Target, a YokE-like PH domain-containing protein from Paenibacillus: MKTKEEELRAISETLEAGEHIRSCIWCTHDVPQSLQDTTCCGILAVTSKRLIFYSSTFGIPWLKFINYHHISSTRLEKNVLDPGSSEHIILMNRNAREVFKYLPEADALEHFIAALGQESGIDVSNHAFHM

Starting design, a 77-residue minibinder: GAREVYREFIPPVAFFTAYQNDIHARKREGDPDAASEERVLKATMGRLLAMMERRADELGSPELRALYEQFKRIAAQ

Modelled complex:
């Protein structure tokens, strides 16, 4: 099983010159729909240049890049009626809705949201959702 | 068994096929990042194809072999 450190090392190997990871979270991502619903567990990293999602859920490492200038909105959602649920990070990426469900770590989400807002230039809005 | 292994390859084949379609659409729209993502995706699809070929040979699975050949044609695009 890969650790967070191992996955961050893999992401670091794909970075461009001058690109640095600013923050990251452990999350699940609902990927493009198919005949079967597919949820990938991995790391979402805010870098100085872009978002990178890294996963090896299929037993094969793969990456997805999201360029900051393609993001039109970012919001943080939490179901207030289910305190055991995790926050969802919702991005609109080139008109596609991208959903990342945070897997809790101590204090990681707050740092990540701040870094995402700073690097992307788009304020992250909070939405408490219910019902 | 061989049928369970075949079924385990269906989700990743579907996922990477859809991702390639997205990348092709983005290239038609002029997204400058699509070409670099395509190179990474093709390398990943190649590794998946190698795994599929090996498992089809080991198990003698005609279903997995057929899926492999289909995905190989898709990946070559």

The site centered on the target's strand residues Ile60, Pro61, Trp62, Leu63, Lys64 and Phe65, a largely hydrophobic surface extended by Val31 and Phe58 in loops. Asn67, His70 and Arg94 formed a polar patch. All structures and outcomes below came from computational prediction and may not reflect real binding.

## Trial 1: V40I

V40I enlarged Val40 in binder helix 2, whose contacts were unknown because the starting design could not be placed reliably on the target. The variant was predicted to match the start, which remained the working design. Ile40 lay against target Leu63 and Phe65, where an extra methyl group apparently added little.

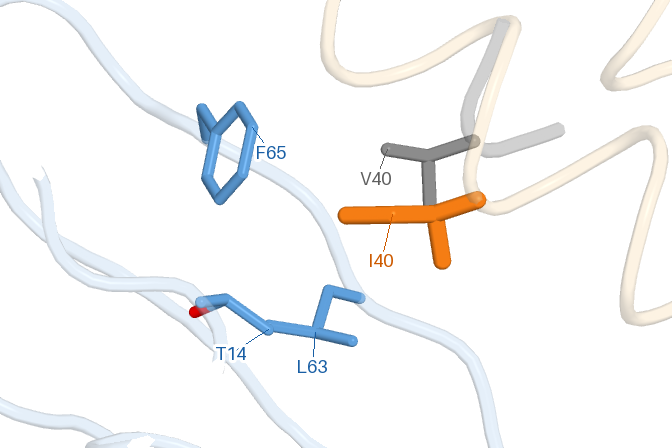
V40I beside target Leu63 and Phe65, with the old side chain in gray, the new one in orange and target residues in blue. Here and below, any dashes link polar atoms that lie close in one sampled model; the text goes by what most predictions agree on, which may be fewer bonds.

## Trial 2: R47K

R47K exchanged Arg47 in helix 2, also without defined contacts, for lysine. Predicted binding was comparable, and the mutation was not kept. Lys47 made no consistent contact with the target, which may explain why this charge-preserving swap mattered little.

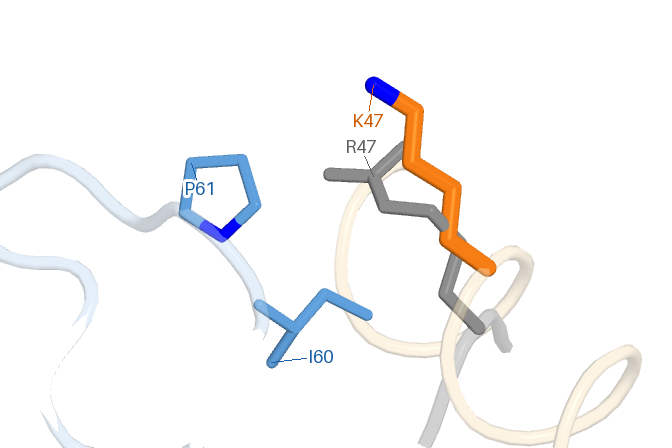
R47K with target Ile60 and Pro61.

## Trial 3: F15W

F15W enlarged the aromatic ring of Phe15 in helix 1, whose partners were still undefined. The binder was predicted to hold the target less firmly, so Phe15 stayed. This variant also lacked a reliable placement, leaving no contacts to explain the result.

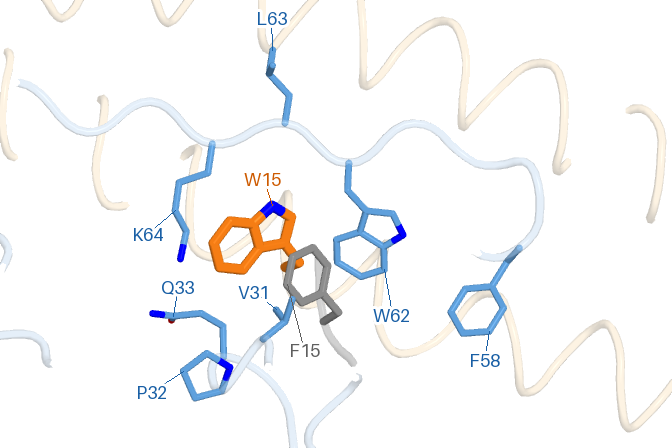
F15W with target residues including Val31, Phe58 and Trp62.

## Trial 4: F16N

F16N replaced Phe16 in helix 1, likewise without assigned contacts, with a small polar residue. The variant was predicted to outperform the start and became the working design. The binder now adopted a defined position, with Asn16 just grazing target Pro61. The benefit may therefore have come from removing an obstructive ring.

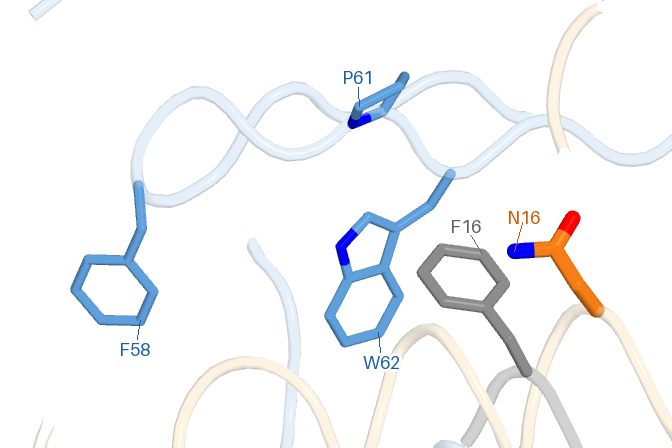
F16N with target Phe58, Pro61 and Trp62.

## Trial 5: R7S + Y19D

R7S + Y19D altered helix 1, where Arg7 brushed target Gln36, and Tyr19 rested on target Lys64 and Phe65 and hydrogen-bonded to the Phe65 backbone. Predicted binding was far poorer, and both mutations were dropped. No dependable binding mode remained. Losing the tyrosine's packing and hydrogen bond was the likelier cause, although neither mutation was tested alone.

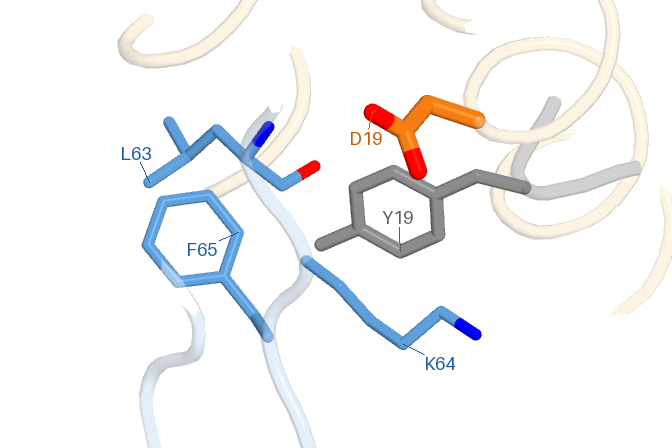
Y19D with target Leu63, Lys64 and Phe65.

## Trial 6: E8W + M51S

E8W + M51S replaced Glu8 in helix 1, which lay against target Phe58, and Met51 in helix 2, which covered target Gly59, Ile60 and Pro61. The modelled hold on the target was weaker, and neither mutation was kept. The binder's position became uncertain. Added bulk at position 8, lost reach at position 51, or both could have been responsible.

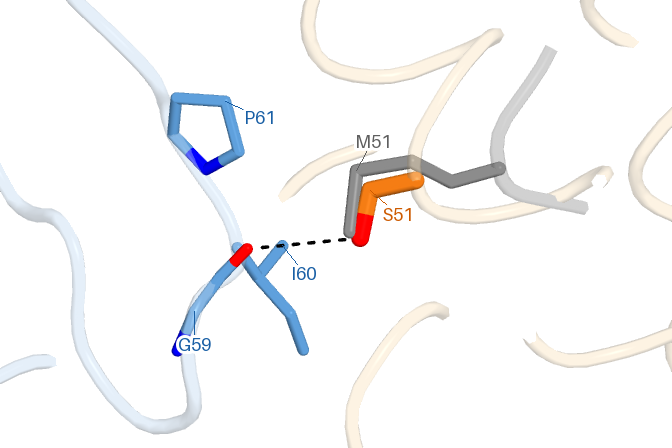
M51S with target Gly59, Ile60 and Pro61.

## Trial 7: D22S + E29D

D22S + E29D changed Asp22 and Glu29 in helix 1, both salt-bridged to target Arg94. The working design was predicted to be much the better binder and was retained. The variant could not be placed reliably. Removing one carboxylate and shortening the other's reach plausibly disrupted the pairing with the arginine.

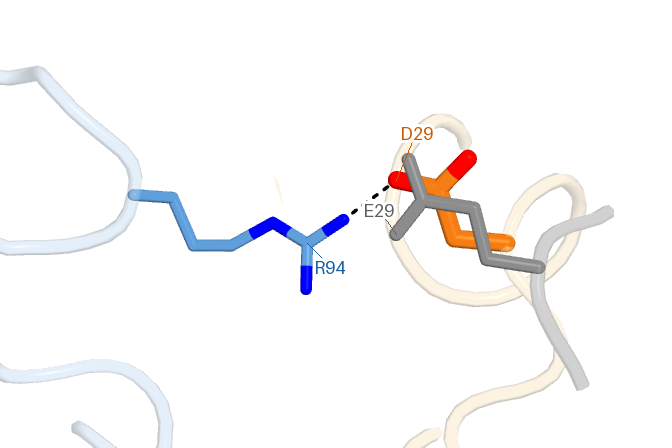
E29D with target Arg94.

## Trial 8: R3A

R3A trimmed Arg3, early in helix 1, which had no persistent target contact. Binding was expected to be comparable, and the working design was unchanged. Ala3 was equally uninvolved, consistent with a position outside the interface.

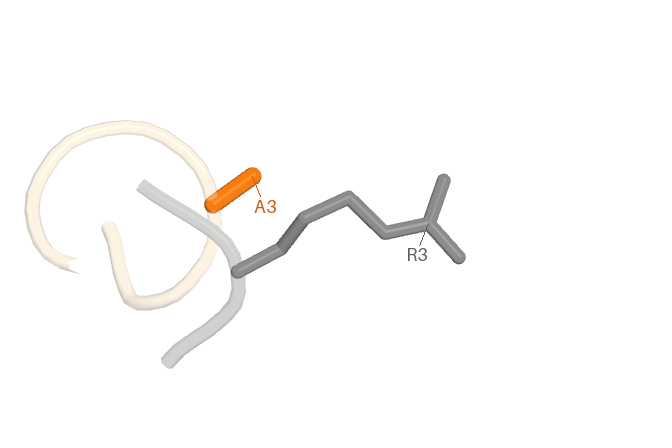
R3A, with no target residue near enough to be drawn.

## Trial 9: E29Y

E29Y put a neutral aromatic residue in place of Glu29, a salt-bridge partner of target Arg94. The binder was predicted to hold the target far less firmly, so Glu29 stayed. No clear interface emerged, suggesting that a ring could not substitute for a negative charge beside the arginine.

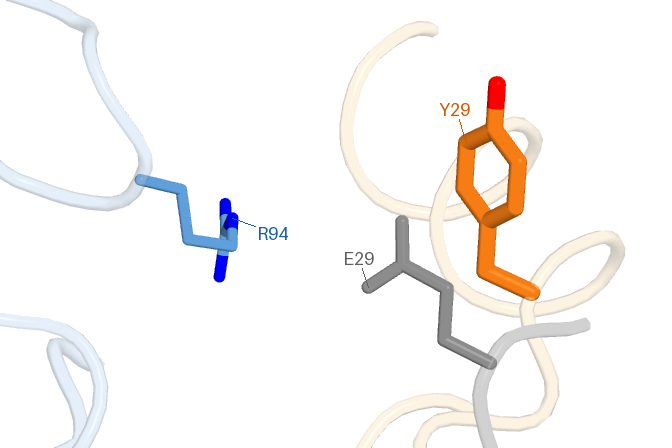
E29Y with target Arg94.

## Trial 10: P11L + A18V

P11L + A18V enlarged two helix 1 residues: Pro11, which sat against target Thr38 and Trp62, and Ala18, which had no regular partner. The predictions strongly favored the working design, which was kept. The variant had no settled position. Leucine may have crowded the contact, or β-branched valine may have weakened the helix.

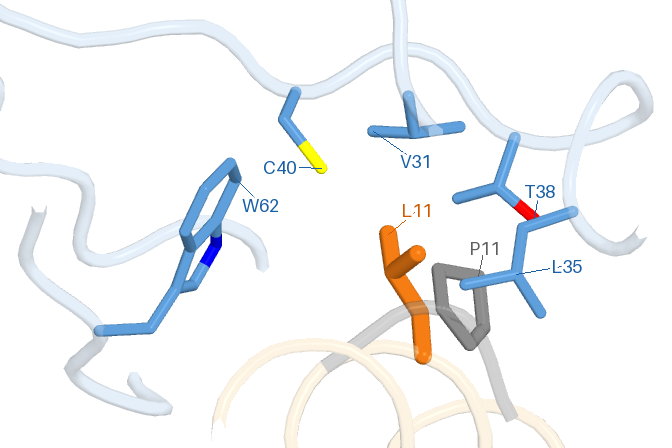
P11L with target residues including Thr38 and Trp62.

## Trial 11: P12M

P12M replaced Pro12 in helix 1, which nestled against target Ile60 and Trp62. Predicted binding was much poorer, and the proline was retained. New contacts could not be assigned. A compact, rigid ring probably suited this surface, or the local backbone shape, better than a long, flexible chain.

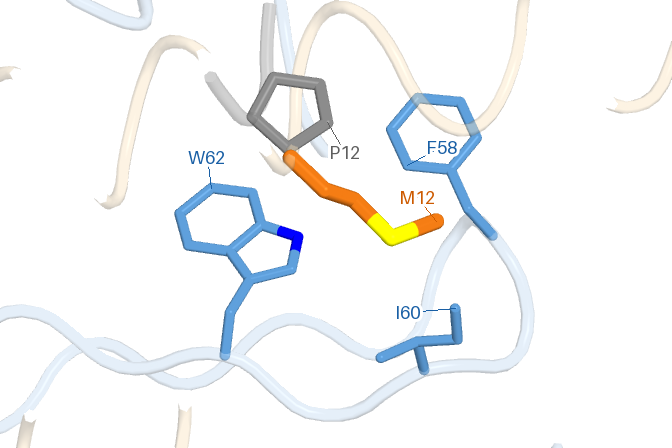
P12M with target Phe58, Ile60 and Trp62.

## Trial 12: D31T

D31T changed Asp31, a binder loop residue hydrogen-bonded to target His70. The computed hold on the target was far weaker, and the mutation was discarded. The binding geometry became unclear. Threonine can form hydrogen bonds, but its neutral hydroxyl was presumably a poor replacement for the carboxylate.

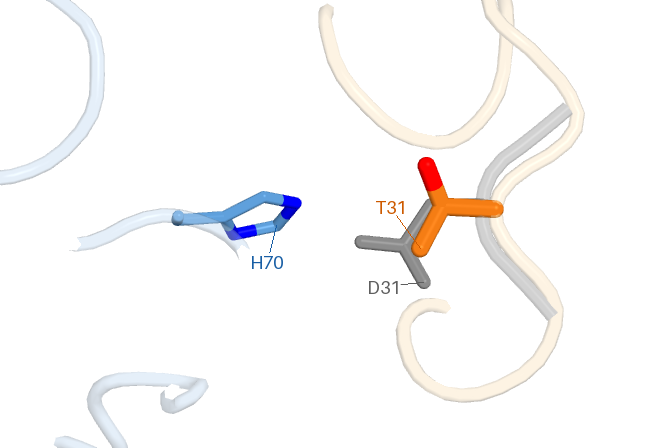
D31T with target His70, the variant superimposed on the working design's position.

## Trial 13: F15M + R26G

F15M + R26G altered helix 1, where Phe15 contacted target Val31, Trp62, Leu63 and Lys64, and binder Arg26 lay along target His70 and Arg94. The working design was predicted to bind far better and stayed in place. The variant lacked a reliable interface. Glycine may have cost both packing and helix stability, but its effect was not separated from that of methionine.

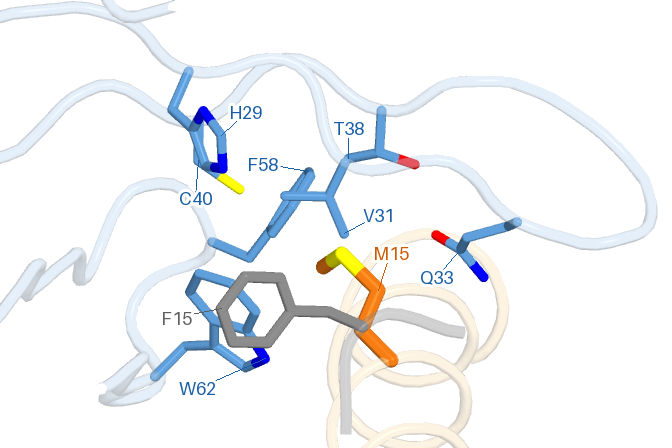
F15M with target residues including His29, Val31 and Trp62.

## Trial 14: R7T + L48D

R7T + L48D replaced two lightly engaged residues, Arg7 near target Gln36 and Leu48, in helix 2, near target Ile60. Binding was expected to be far poorer, and neither mutation was carried forward. No trustworthy placement was found. A short, charged side chain beside the hydrophobic Ile60 may have been costly, though the faint original contacts explained little.

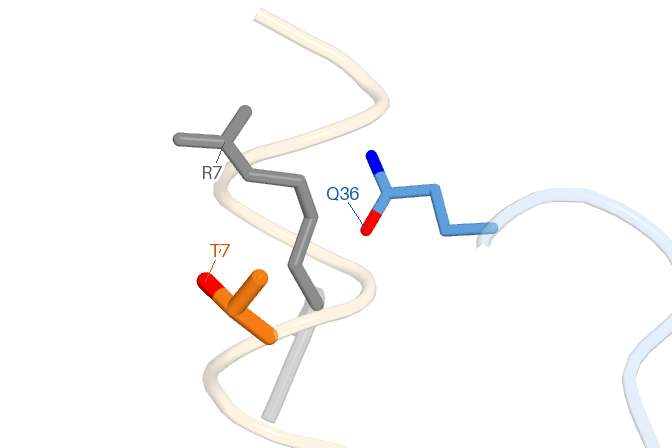
R7T with target Gln36, the variant superimposed on the working design's position.

## Trial 15: A18V + D31L

A18V + D31L enlarged Ala18, which had no lasting target contact, and replaced Asp31, the hydrogen-bond partner of target His70. The binder was predicted to hold the target much less firmly, and the pair was rejected. Its position was unresolved. A leucine side chain cannot hydrogen-bond, so the result agreed with D31T, although valine may have contributed.

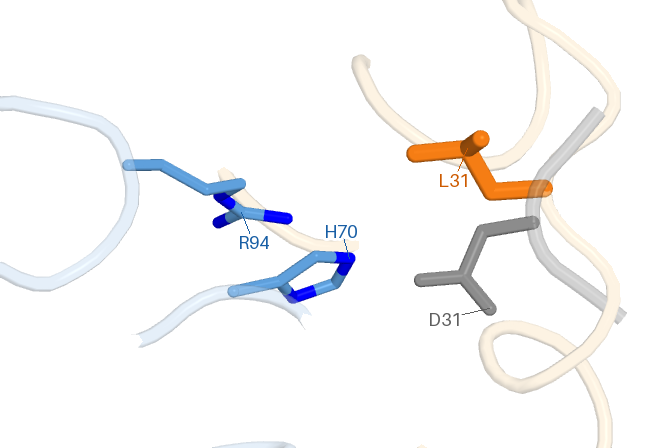
D31L with target His70 and Arg94.

## Trial 16: A25Y

A25Y introduced a large ring at Ala25 in helix 1, which only skimmed target Arg94. The working design was predicted to remain far superior and was kept. The variant gave no defined contacts. Tyrosine may have crowded the arginine and disturbed its salt bridges to the binder.

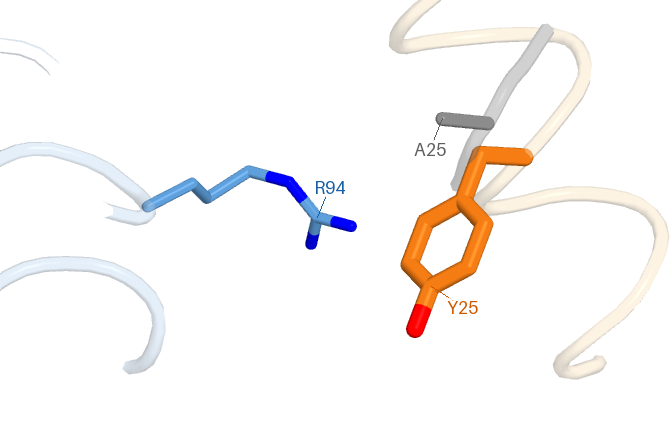
A25Y with target Arg94.

## Trial 17: F15N

F15N substituted a small amide for the Phe15 ring, which touched target Val31, Trp62, Leu63 and Lys64. Predicted binding was better, and this variant became the working design. Asn15 kept only the contacts with Val31 and Trp62, while binder Pro11 and Pro12 lost theirs with Trp62. These reduced contacts did not explain the gain.

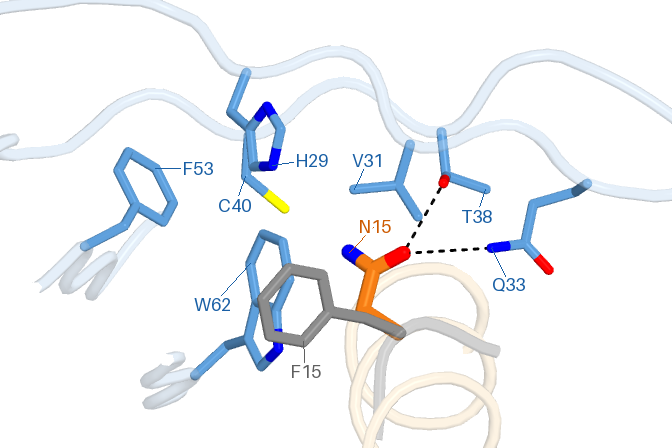
F15N with target residues including Val31 and Trp62.

## Trial 18: N15F + M51E

N15F + M51E restored the ring at Asn15, then against target Val31 and Trp62, and placed an acid at Met51, then against target Ile60 and Pro61. The binder was predicted to hold the target far more firmly, and both mutations were kept.

The binder shifted, and Phe15 now met target His29, Val31, Cys40, Phe53, Trp62, Leu63 and Lys64, while Glu51 lay against Ile60. Binder Val5 gained target Phe58, and binder Phe9 moved from Ile60 to Thr57 and Phe58. Binder Pro12 and Thr44 lost contact with target Ile60 and Pro61, respectively.

Only M51E distinguished this variant from the lower-ranked design of trial 4, so glutamate was beneficial with Phe15 present. It may have favored a position that seated the ring more fully.

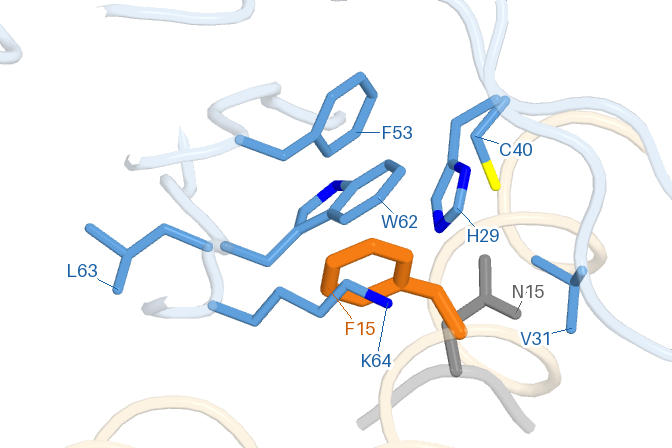
N15F with target residues including His29, Val31, Phe53 and Trp62.

## The best design

The best design carried F16N + M51E and was predicted to bind far better than the start, with a well-defined interface: GAREVYREFIPPVAFNTAYQNDIHARKREGDPDAASEERVLKATMGRLLAEMERRADELGSPELRALYEQFKRIAAQ

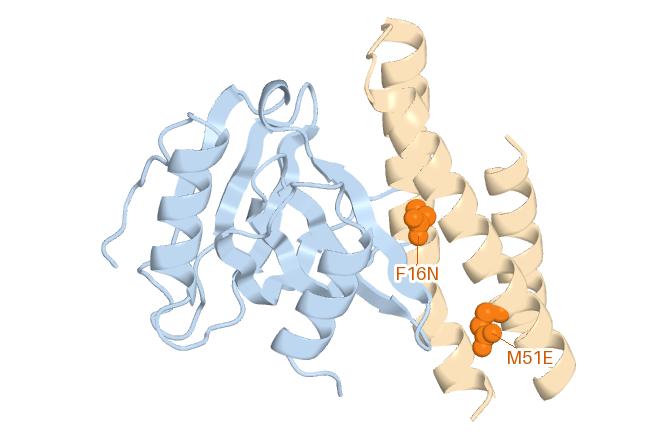
The final complex, with the target in pale blue, the binder in pale orange and the F16N + M51E side chains as orange spheres.

## What the target wants from a binder

The predictions favored nonpolar packing around target Trp62, provided by binder Phe15, Pro11, Pro12 and Thr44. Binder Val5 and Phe9 extended this cover to target Phe58, and Leu48 to target Ile60, while Tyr19 supplied a ring and a hydrogen bond to the target's Phe65 backbone. Asparagine was preferred to phenylalanine at position 16. Position 15 depended on context: asparagine ranked higher alongside Met51, but phenylalanine with Glu51 ranked highest.

At the polar patch, the predictions favored acidic binder side chains, with Glu29 paired to target Arg94 and Asp31 to target His70. Binder Asp33 and Glu37 also hydrogen-bonded to target Asn67, though neither was varied.

The single mutations argued against tryptophan at 15, methionine at 12, a bulky ring at 25 and neutral replacements at 29 or 31. Replacing Pro11, Tyr19, Asp22, Arg26 or Leu48 also looked unfavorable, but that evidence came only from paired mutations.